# Fitting a Helical Minibinder to TsaE

The site on TsaE, a bacterial tRNA threonylcarbamoyladenosine biosynthesis protein, posed a problem of mixed chemistry. A small patch of valine and leucine lay among lysines, an aspartate and other polar groups. Covering such a surface displaces water, so a binder must shelter the nonpolar atoms while supplying partners for the polar ones.

Target sequence: MIEKYITKDVTGTLKLASSFAQTLVPGTVVGLTGELGTGKTVFTKGMAQALGVKEKVTSPTFTLINEYHGDVVLYHMDFYRLNSQQEILDIGVEEYFFSDCICVVEWAEKMGEMFPDSSIKVIIRYLNNNDREIEIERPE

Starting binder, 91 residues: NNEEFSFLKILIDFYSMLKDQLKKNGIDSSDFTKVADRAFFRGDKAKTDREEYLVLLELFKEIYEMSLGNKELSKAVKEFADNFKERYKDV

Computed backbone of the complex, before any changes:
Amino acid sequence: MIEKYITKDVTGTLKLASSFAQTLVPGTVVGLTGELGTGKTVFTKGMAQALGVKEKVTSPTFTLINEYHGDVVLYHMDFYRLNSQQEILDIGVEEYFFSDCICVVEWAEKMGEMFPDSSIKVIIRYLNNNDREIEIERPE
Amino acid sequence: NNEEFSFLKILIDFYSMLKDQLKKNGIDSSDFTKVADRAFFRGDKAKTDREEYLVLLELFKEIYEMSLGNKELSKAVKEFADNFKERYKDV
Repeated sequence: MIEKYITKDVTGTLKLASSFAQTLVPGTVVGLTGELGTGKTVFTKGMAQALGVKEKVTSPTFTLINEYHGDVVLYHMDFYRLNSQQEILDIGVEEYFFSDCICVVEWAEKMGEMFPDSSIKVIIRYLNNNDREIEIERPE
Repeated sequence: NNEEFSFLKILIDFYSMLKDQLKKNGIDSSDFTKVADRAFFRGDKAKTDREEYLVLLELFKEIYEMSLGNKELSKAVKEFADNFKERYKDV
């Protein structure tokens, strides 16, 4: 099932992400795809807020994986700096994906077939300068 | 209120007030929300509560200056900014 949304600013993206996160169950993996600066971190912050995370959500670009404590544990991952699937395997990401947590993975397209079939895919694209198209693809 | 300082919560509240006022006064929001979006990204790079506070203060000042052509809008922005400064004076 594929749903498409248009957002006009940061708060639009935050609200959509919050509504989306409220539909998630523990064990869900969400992949975020989009060009640099399209709003992947904005979307993650909106999800974290809805999941009860009180901590400041920051980019995991250097740490690779950040762990946040809300209503469930939220793992926020960013593979921007990784250049091969072997590097992703070396992190041991599968242990996180099969936990009772929620995982949000930026640059998830670098995972290829390692991305679980049960994952939700969120694709953020530029439109008319300030507008974003946000596509949410849920598994059948 | 006794709420802890939260950059994101305060910014979302400001967006909500701002968009409501712009709509009530028949003003297109795109230039205003563009400025607020830039403040979001500056705050995202801030490392301390104090830096985030200053980002918000600069945003409110810039929006206030943009709002001077409309008394209702500028009054609402000023009231928001004044309350912010009083509530978080120790940040």

All structures and binding effects described here were predicted by computation, not measured in a laboratory.

At the start, the binder's first helix lay against target Asp9, Thr11 and Leu14, its second met target Asp9, Val10, Val42 and Lys45, and its third reached target Lys56. Each round altered the best design so far, called the incumbent. Replacements were always in the binder, and target residues are labelled as such.

## 1. Position 41

With the starting design as the baseline, methionine in place of Phe41 sharply lowered predicted affinity. The second-helix ring had rested on target Val10 and Val42, and the variant could not be placed reliably. Methionine is also nonpolar, so the ring's shape and rigidity probably mattered.

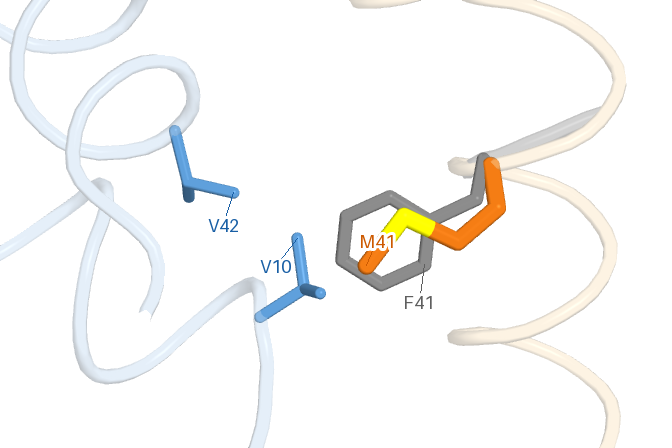
Methionine (orange) in place of Phe41 (gray), overlaid on the earlier pose beside target Val10 and Val42 (blue). Throughout, dashed lines are the polar contacts of just the one model drawn; a bond that most other predictions lack is treated as absent in the text.

## 2. Position 37

Valine in place of Asp37: modelled binding deteriorated greatly against the incumbent. This second-helix aspartate had touched target Asp9 and Val10, hydrogen-bonding to the latter's backbone. Valine's side chain cannot accept a hydrogen bond, which may explain why no dependable binding arrangement emerged.

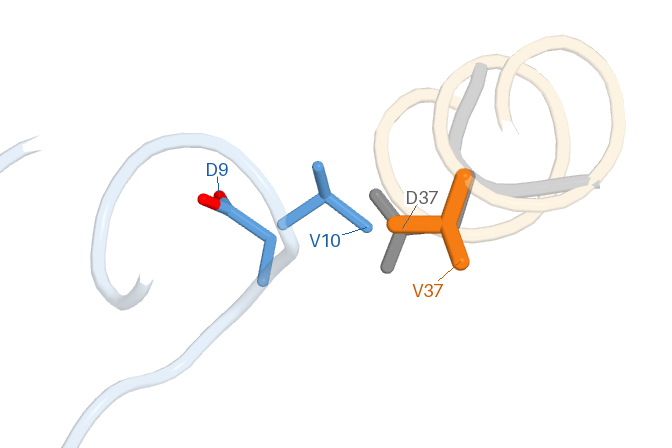
Valine in place of Asp37, overlaid on the earlier pose near target Asp9 and Val10.

## 3. Positions 8 and 37

According to the structural model, glutamine in place of Leu8 and glutamate in place of Asp37 greatly decreased binding. The pose became uncertain. Glutamine put a polar group where the first helix had covered target Leu14, while glutamate kept its charge but may have overreached the backbone of target Val10. Either could have been responsible.

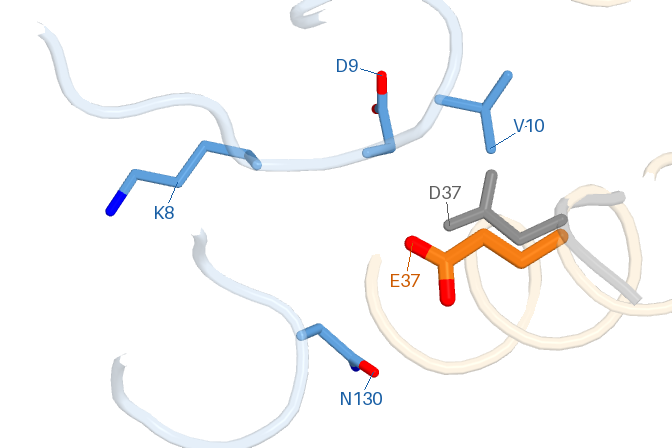
Glutamate in place of Asp37, overlaid on the earlier pose near target Asp9 and Val10.

## 4. Positions 19 and 37

With glutamate in place of Lys19 and proline in place of Asp37, predicted binding was far worse, and no trustworthy pose remained. On the first helix, Lys19 had formed a salt bridge with target Asp9 and a hydrogen bond with target Thr11. Reversing its charge plausibly brought repulsion, while proline removed the carboxylate at 37 and could have distorted the second helix.

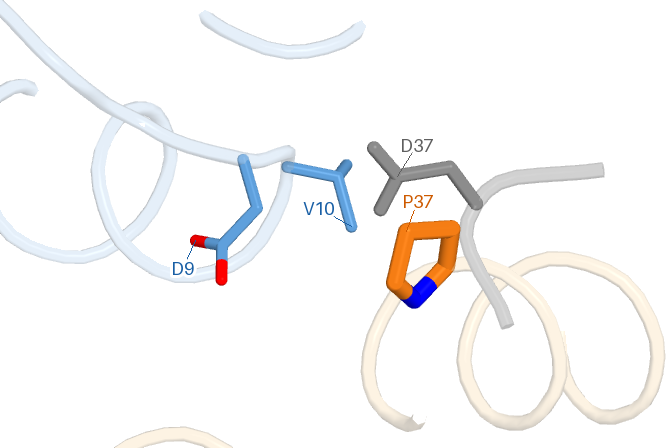
Proline in place of Asp37, with target Asp9 and Val10.

## 5. Positions 33 and 36

Introducing glycine in place of Thr33 and threonine in place of Ala36 was predicted to make binding much tighter. This second-helix pair was carried forward as the new incumbent. Ala36 had made no lasting contact, whereas Thr36 pressed against target Thr11 and hydrogen-bonded to it. Gly33 only grazed target Asp9, where Thr33 had packed.

The pose also shifted. Binder Leu8, Leu11 and Ile12 gained contacts with target Gln49, Thr11 and Lys15, respectively, while binder Lys19 lost both its polar links and Phe41 left target Val42. Trimming one side chain and enlarging another may have let the helices settle differently, but neither replacement could be credited alone.

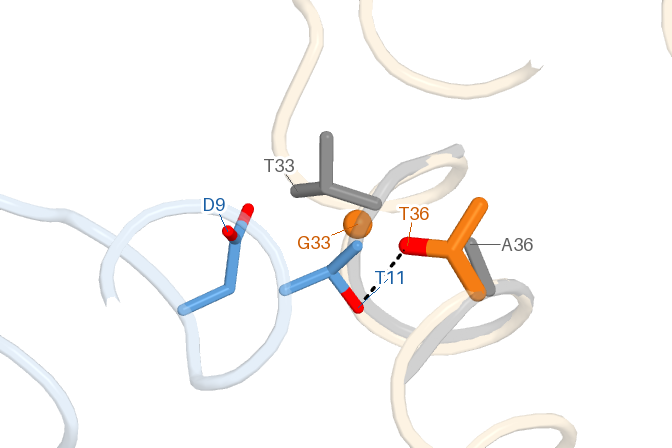
Glycine in place of Thr33 and threonine in place of Ala36 near target Asp9 and Thr11, with the old binder overlaid on the new pose.

## 6. Positions 2 and 40

Once it carried glutamine in place of Asn2 and serine in place of Phe40, the binder was predicted to bind far more loosely, with no well-defined pose. Asn2, in a loop, had no stable contact, but Phe40 on the second helix had covered target Val10, Leu14, Val42 and Lys45. Losing that nonpolar cover was the likelier cause, though it was not tested separately.

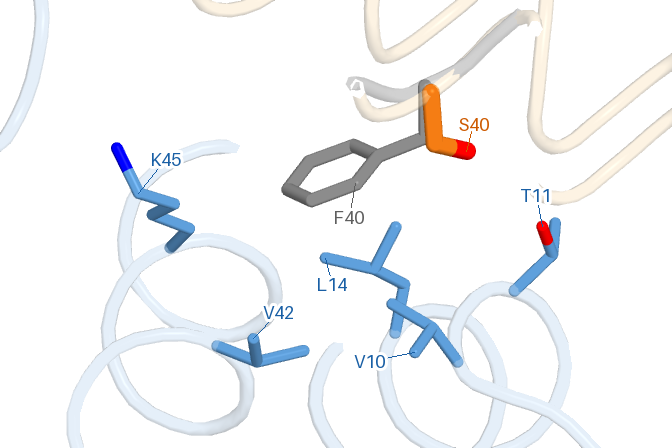
Serine in place of Phe40, overlaid on the earlier pose near target Val10, Leu14, Val42 and Lys45.

## 7. Position 19

Relative to the incumbent, methionine in place of Lys19 raised predicted affinity, and the replacement was kept. The lysine had lacked a steady partner since the pose shifted, and methionine merely brushed target Asp9. These contacts did not explain the gain.

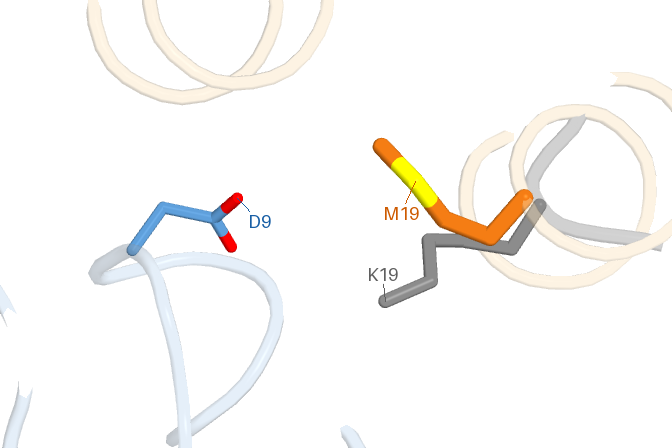
Methionine in place of Lys19, with target Asp9.

## 8. Position 8

Isoleucine in place of Leu8: computed binding held about steady, so the incumbent stayed. Leucine had touched target Lys45 and Gln49, and its isomer reached only the latter. Meanwhile, binder Ser16 exchanged packing against target Lys15 for a hydrogen bond to it. These small differences may have offset one another.

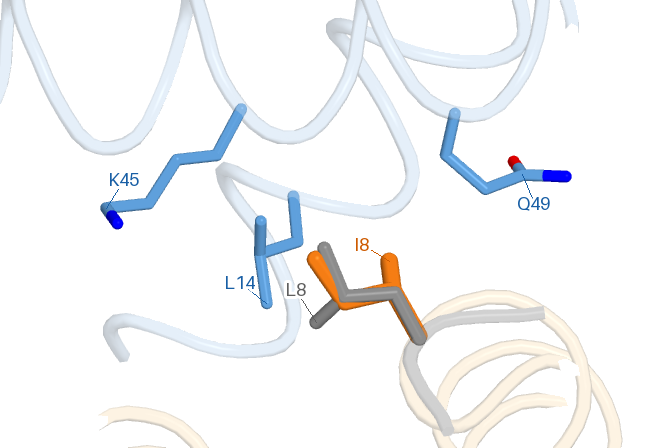
Isoleucine in place of Leu8, with target Leu14, Lys45 and Gln49.

## 9. Position 40

In the structural model, tyrosine in place of Phe40 left binding essentially unaffected, and it was not retained. The ring still covered target Val10 and Leu14, while a hydrogen bond replaced the packing against target Lys45. A hydroxyl must give up water to make such a bond, perhaps leaving little net benefit.

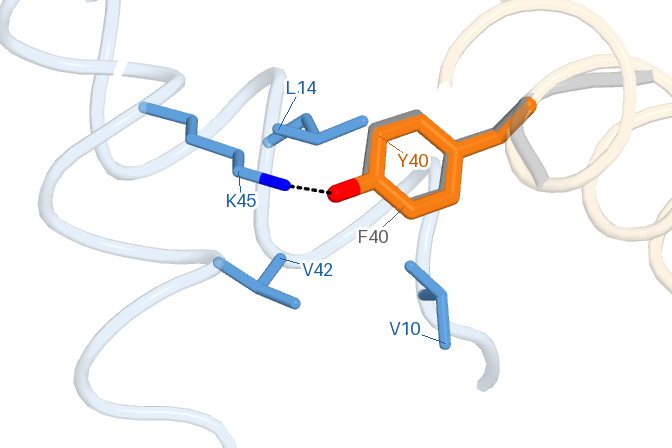
Tyrosine in place of Phe40, with target Val10, Leu14, Val42 and Lys45.

## 10. Positions 8 and 37

With tryptophan in place of Leu8 and histidine in place of Asp37, expected binding was much worse. Trp8 touched target Leu14 and Gln49 but left target Lys45. Despite the nearby negative charge of target Asp9, Asp37 had hydrogen-bonded to the backbone of target Val10 and Thr11 and to that threonine's side chain. His37 merely leaned on target Val10.

Binder Thr36 also lost target Thr11, and Phe40 lost target Lys45. The broken polar network offered a plausible explanation, although tryptophan's bulk may have contributed.

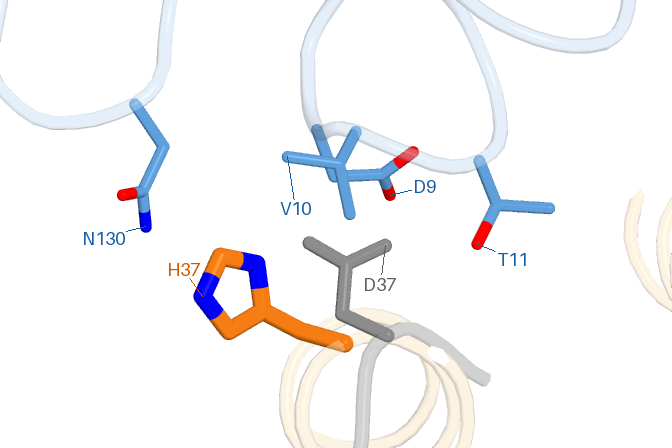
Histidine in place of Asp37, with target Asp9, Val10 and Thr11.

## 11. Positions 11 and 16

Putting tyrosine in place of Leu11 and aspartate in place of Ser16 was predicted to make binding much weaker. Both first-helix positions traded packing for polar bonds: Tyr11 hydrogen-bonded to target Thr11, and Asp16 formed a salt bridge with target Lys15. However, binder Lys9, Ile12 and Tyr15 lost contact with target Gln49, Lys15 and Gly12, respectively. The new bonds apparently did not repay a poorer fit along the helix.

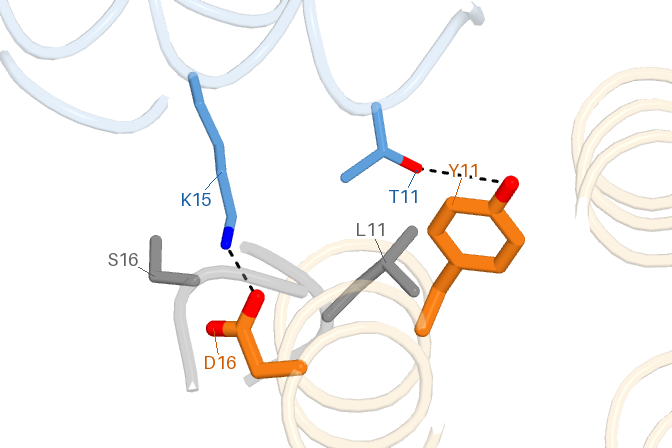
Tyrosine in place of Leu11 and aspartate in place of Ser16, with target Thr11 and Lys15.

## 12. Position 44

Once given glutamate in place of Asp44, the binder was predicted to bind about as before, and aspartate stayed. The longer second-helix acid preserved the salt bridge to target Lys45 and the backbone hydrogen bond to target Lys56, adding packing against the former. Lysine's flexibility probably accommodated either length.

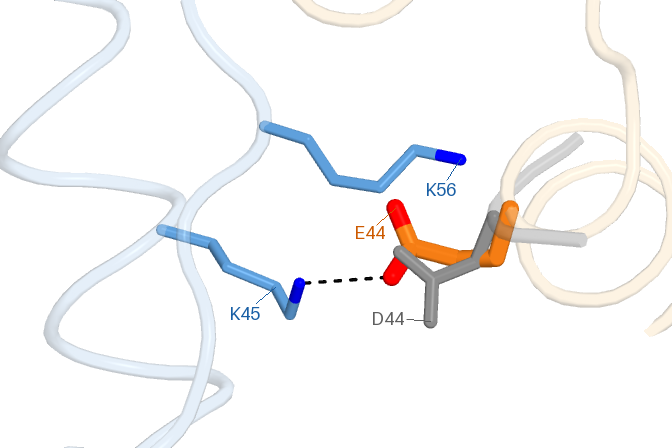
Glutamate in place of Asp44, with target Lys45 and Lys56.

## 13. Position 4

Valine in place of Glu4 kept computed affinity near the incumbent's baseline and was not adopted. The loop glutamate had rested against target Lys54 without a salt bridge, and valine scarcely reached it. That contact seemed to contribute little.

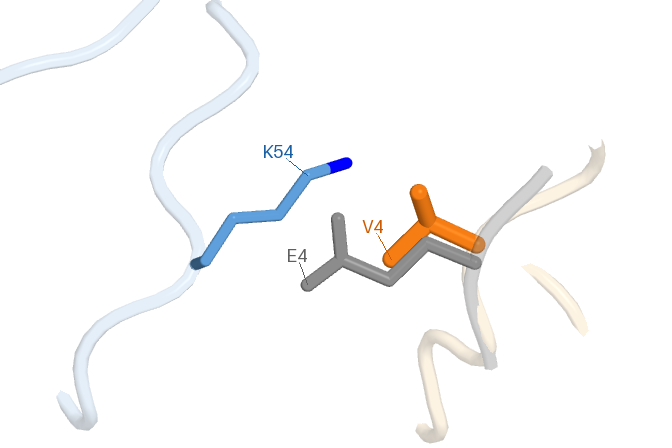
Valine in place of Glu4, with target Lys54.

## 14. Positions 15 and 52

Phenylalanine in place of Tyr15 and glutamine in place of Glu52: predicted binding deteriorated severely, leaving no reliable pose. On the first helix, Tyr15 had spanned target Asp9, Thr11, Gly12 and Lys15, hydrogen-bonding to the aspartate. On the third, Glu52 had formed a salt bridge with target Lys56. Both replacements roughly preserved shape, suggesting that the hydroxyl, the charge or both mattered.

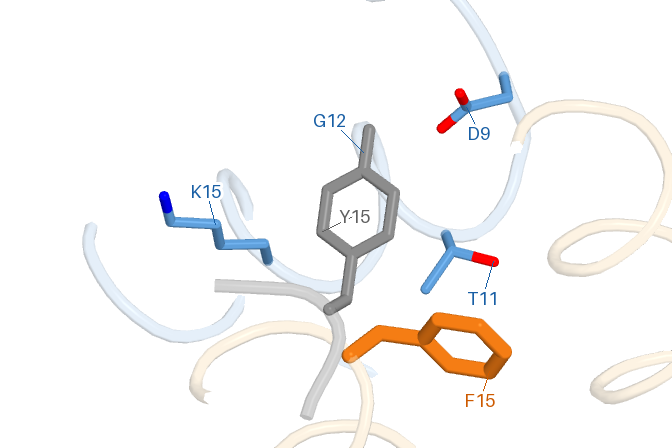
Phenylalanine in place of Tyr15, overlaid on the earlier pose near target Asp9, Thr11, Gly12 and Lys15.

## 15. Position 16

According to the model, tryptophan in place of Ser16 decreased binding. Both residues lay against target Lys15, so the contacts alone gave no reason. The large indole may have been awkward to accommodate.

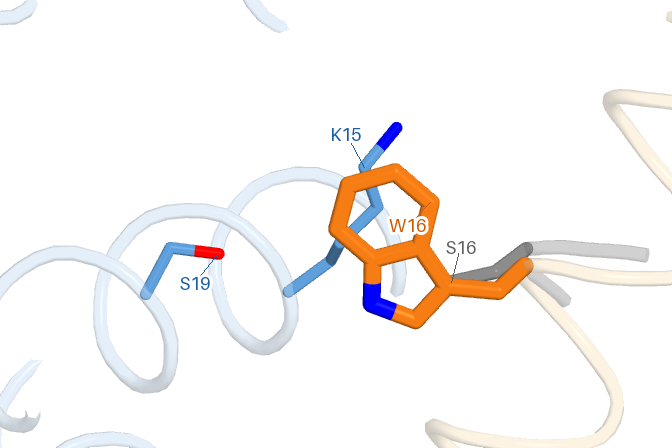
Tryptophan in place of Ser16, with target Lys15 and Ser19.

## 16. Positions 15 and 16

With serine in place of Tyr15 and glutamate in place of Ser16, modelled binding was far worse. Of the tyrosine's partners, Ser15 retained only target Thr11. Glu16 gained a salt bridge to target Lys15, but binder Thr36 lost its hold on target Thr11, and Asp37 lost its bond to that residue's backbone. Again, a new charge pair seemed unable to compensate for losses around it.

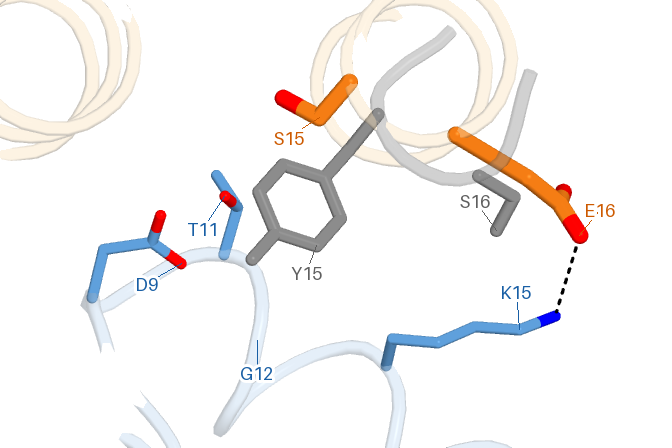
Serine in place of Tyr15 and glutamate in place of Ser16, with target Asp9, Thr11, Gly12 and Lys15.

## 17. Position 12

Introducing tyrosine in place of Ile12 was predicted to make binding much weaker. The first-helix isoleucine had nestled among target Leu14, Lys15 and Gln49, and the variant found no convincing pose. The space probably suited a compact aliphatic group better than a long, polar-tipped ring.

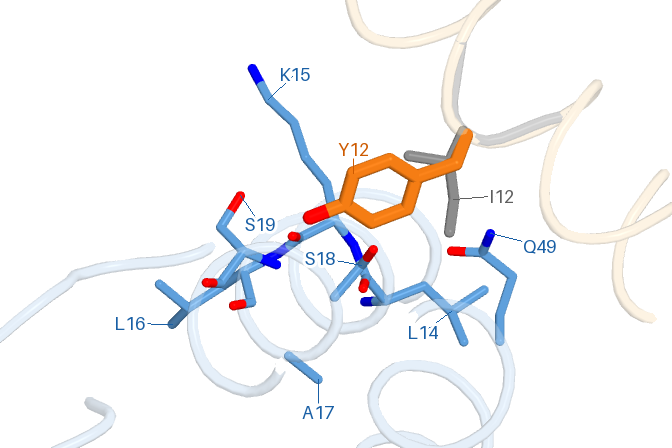
Tyrosine in place of Ile12, overlaid on the earlier pose near target Leu14, Lys15 and Gln49.

## The final design and the target's preferences

The best design came from round 7 and was predicted to bind far better than the start. It carried glycine in place of Thr33, threonine in place of Ala36 and methionine in place of Lys19.

Final sequence: NNEEFSFLKILIDFYSMLMDQLKKNGIDSSDFGKVTDRAFFRGDKAKTDREEYLVLLELFKEIYEMSLGNKELSKAVKEFADNFKERYKDV

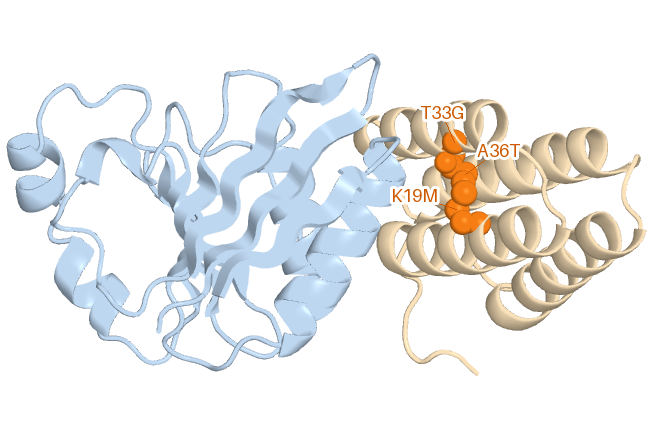
The final complex, with the target pale blue, the binder pale orange and side chains differing from the start as orange spheres.

The predictions favored nonpolar cover for target Val10 and Leu14, supplied by a compact Ile12, phenylalanine or tyrosine at binder position 40, and phenylalanine at 41. Beside that patch, they favored hydrogen bonds to the target stretch from Asp9 to Thr11, made by binder Asp37, Tyr15 and Thr36, the last introduced together with Gly33. In that pose, methionine was preferred to lysine at 19.

Binder acids at 44 and 52 paired with target Lys45 and Lys56, and either acid served at 44. Position 8 tolerated isoleucine, and position 4 valine. The predictions argued against replacing Asp37, placing large rings at 12 or 16 and, on the evidence of paired replacements, shrinking 15 or 40 or gaining a salt bridge to target Lys15 at the expense of the surrounding fit.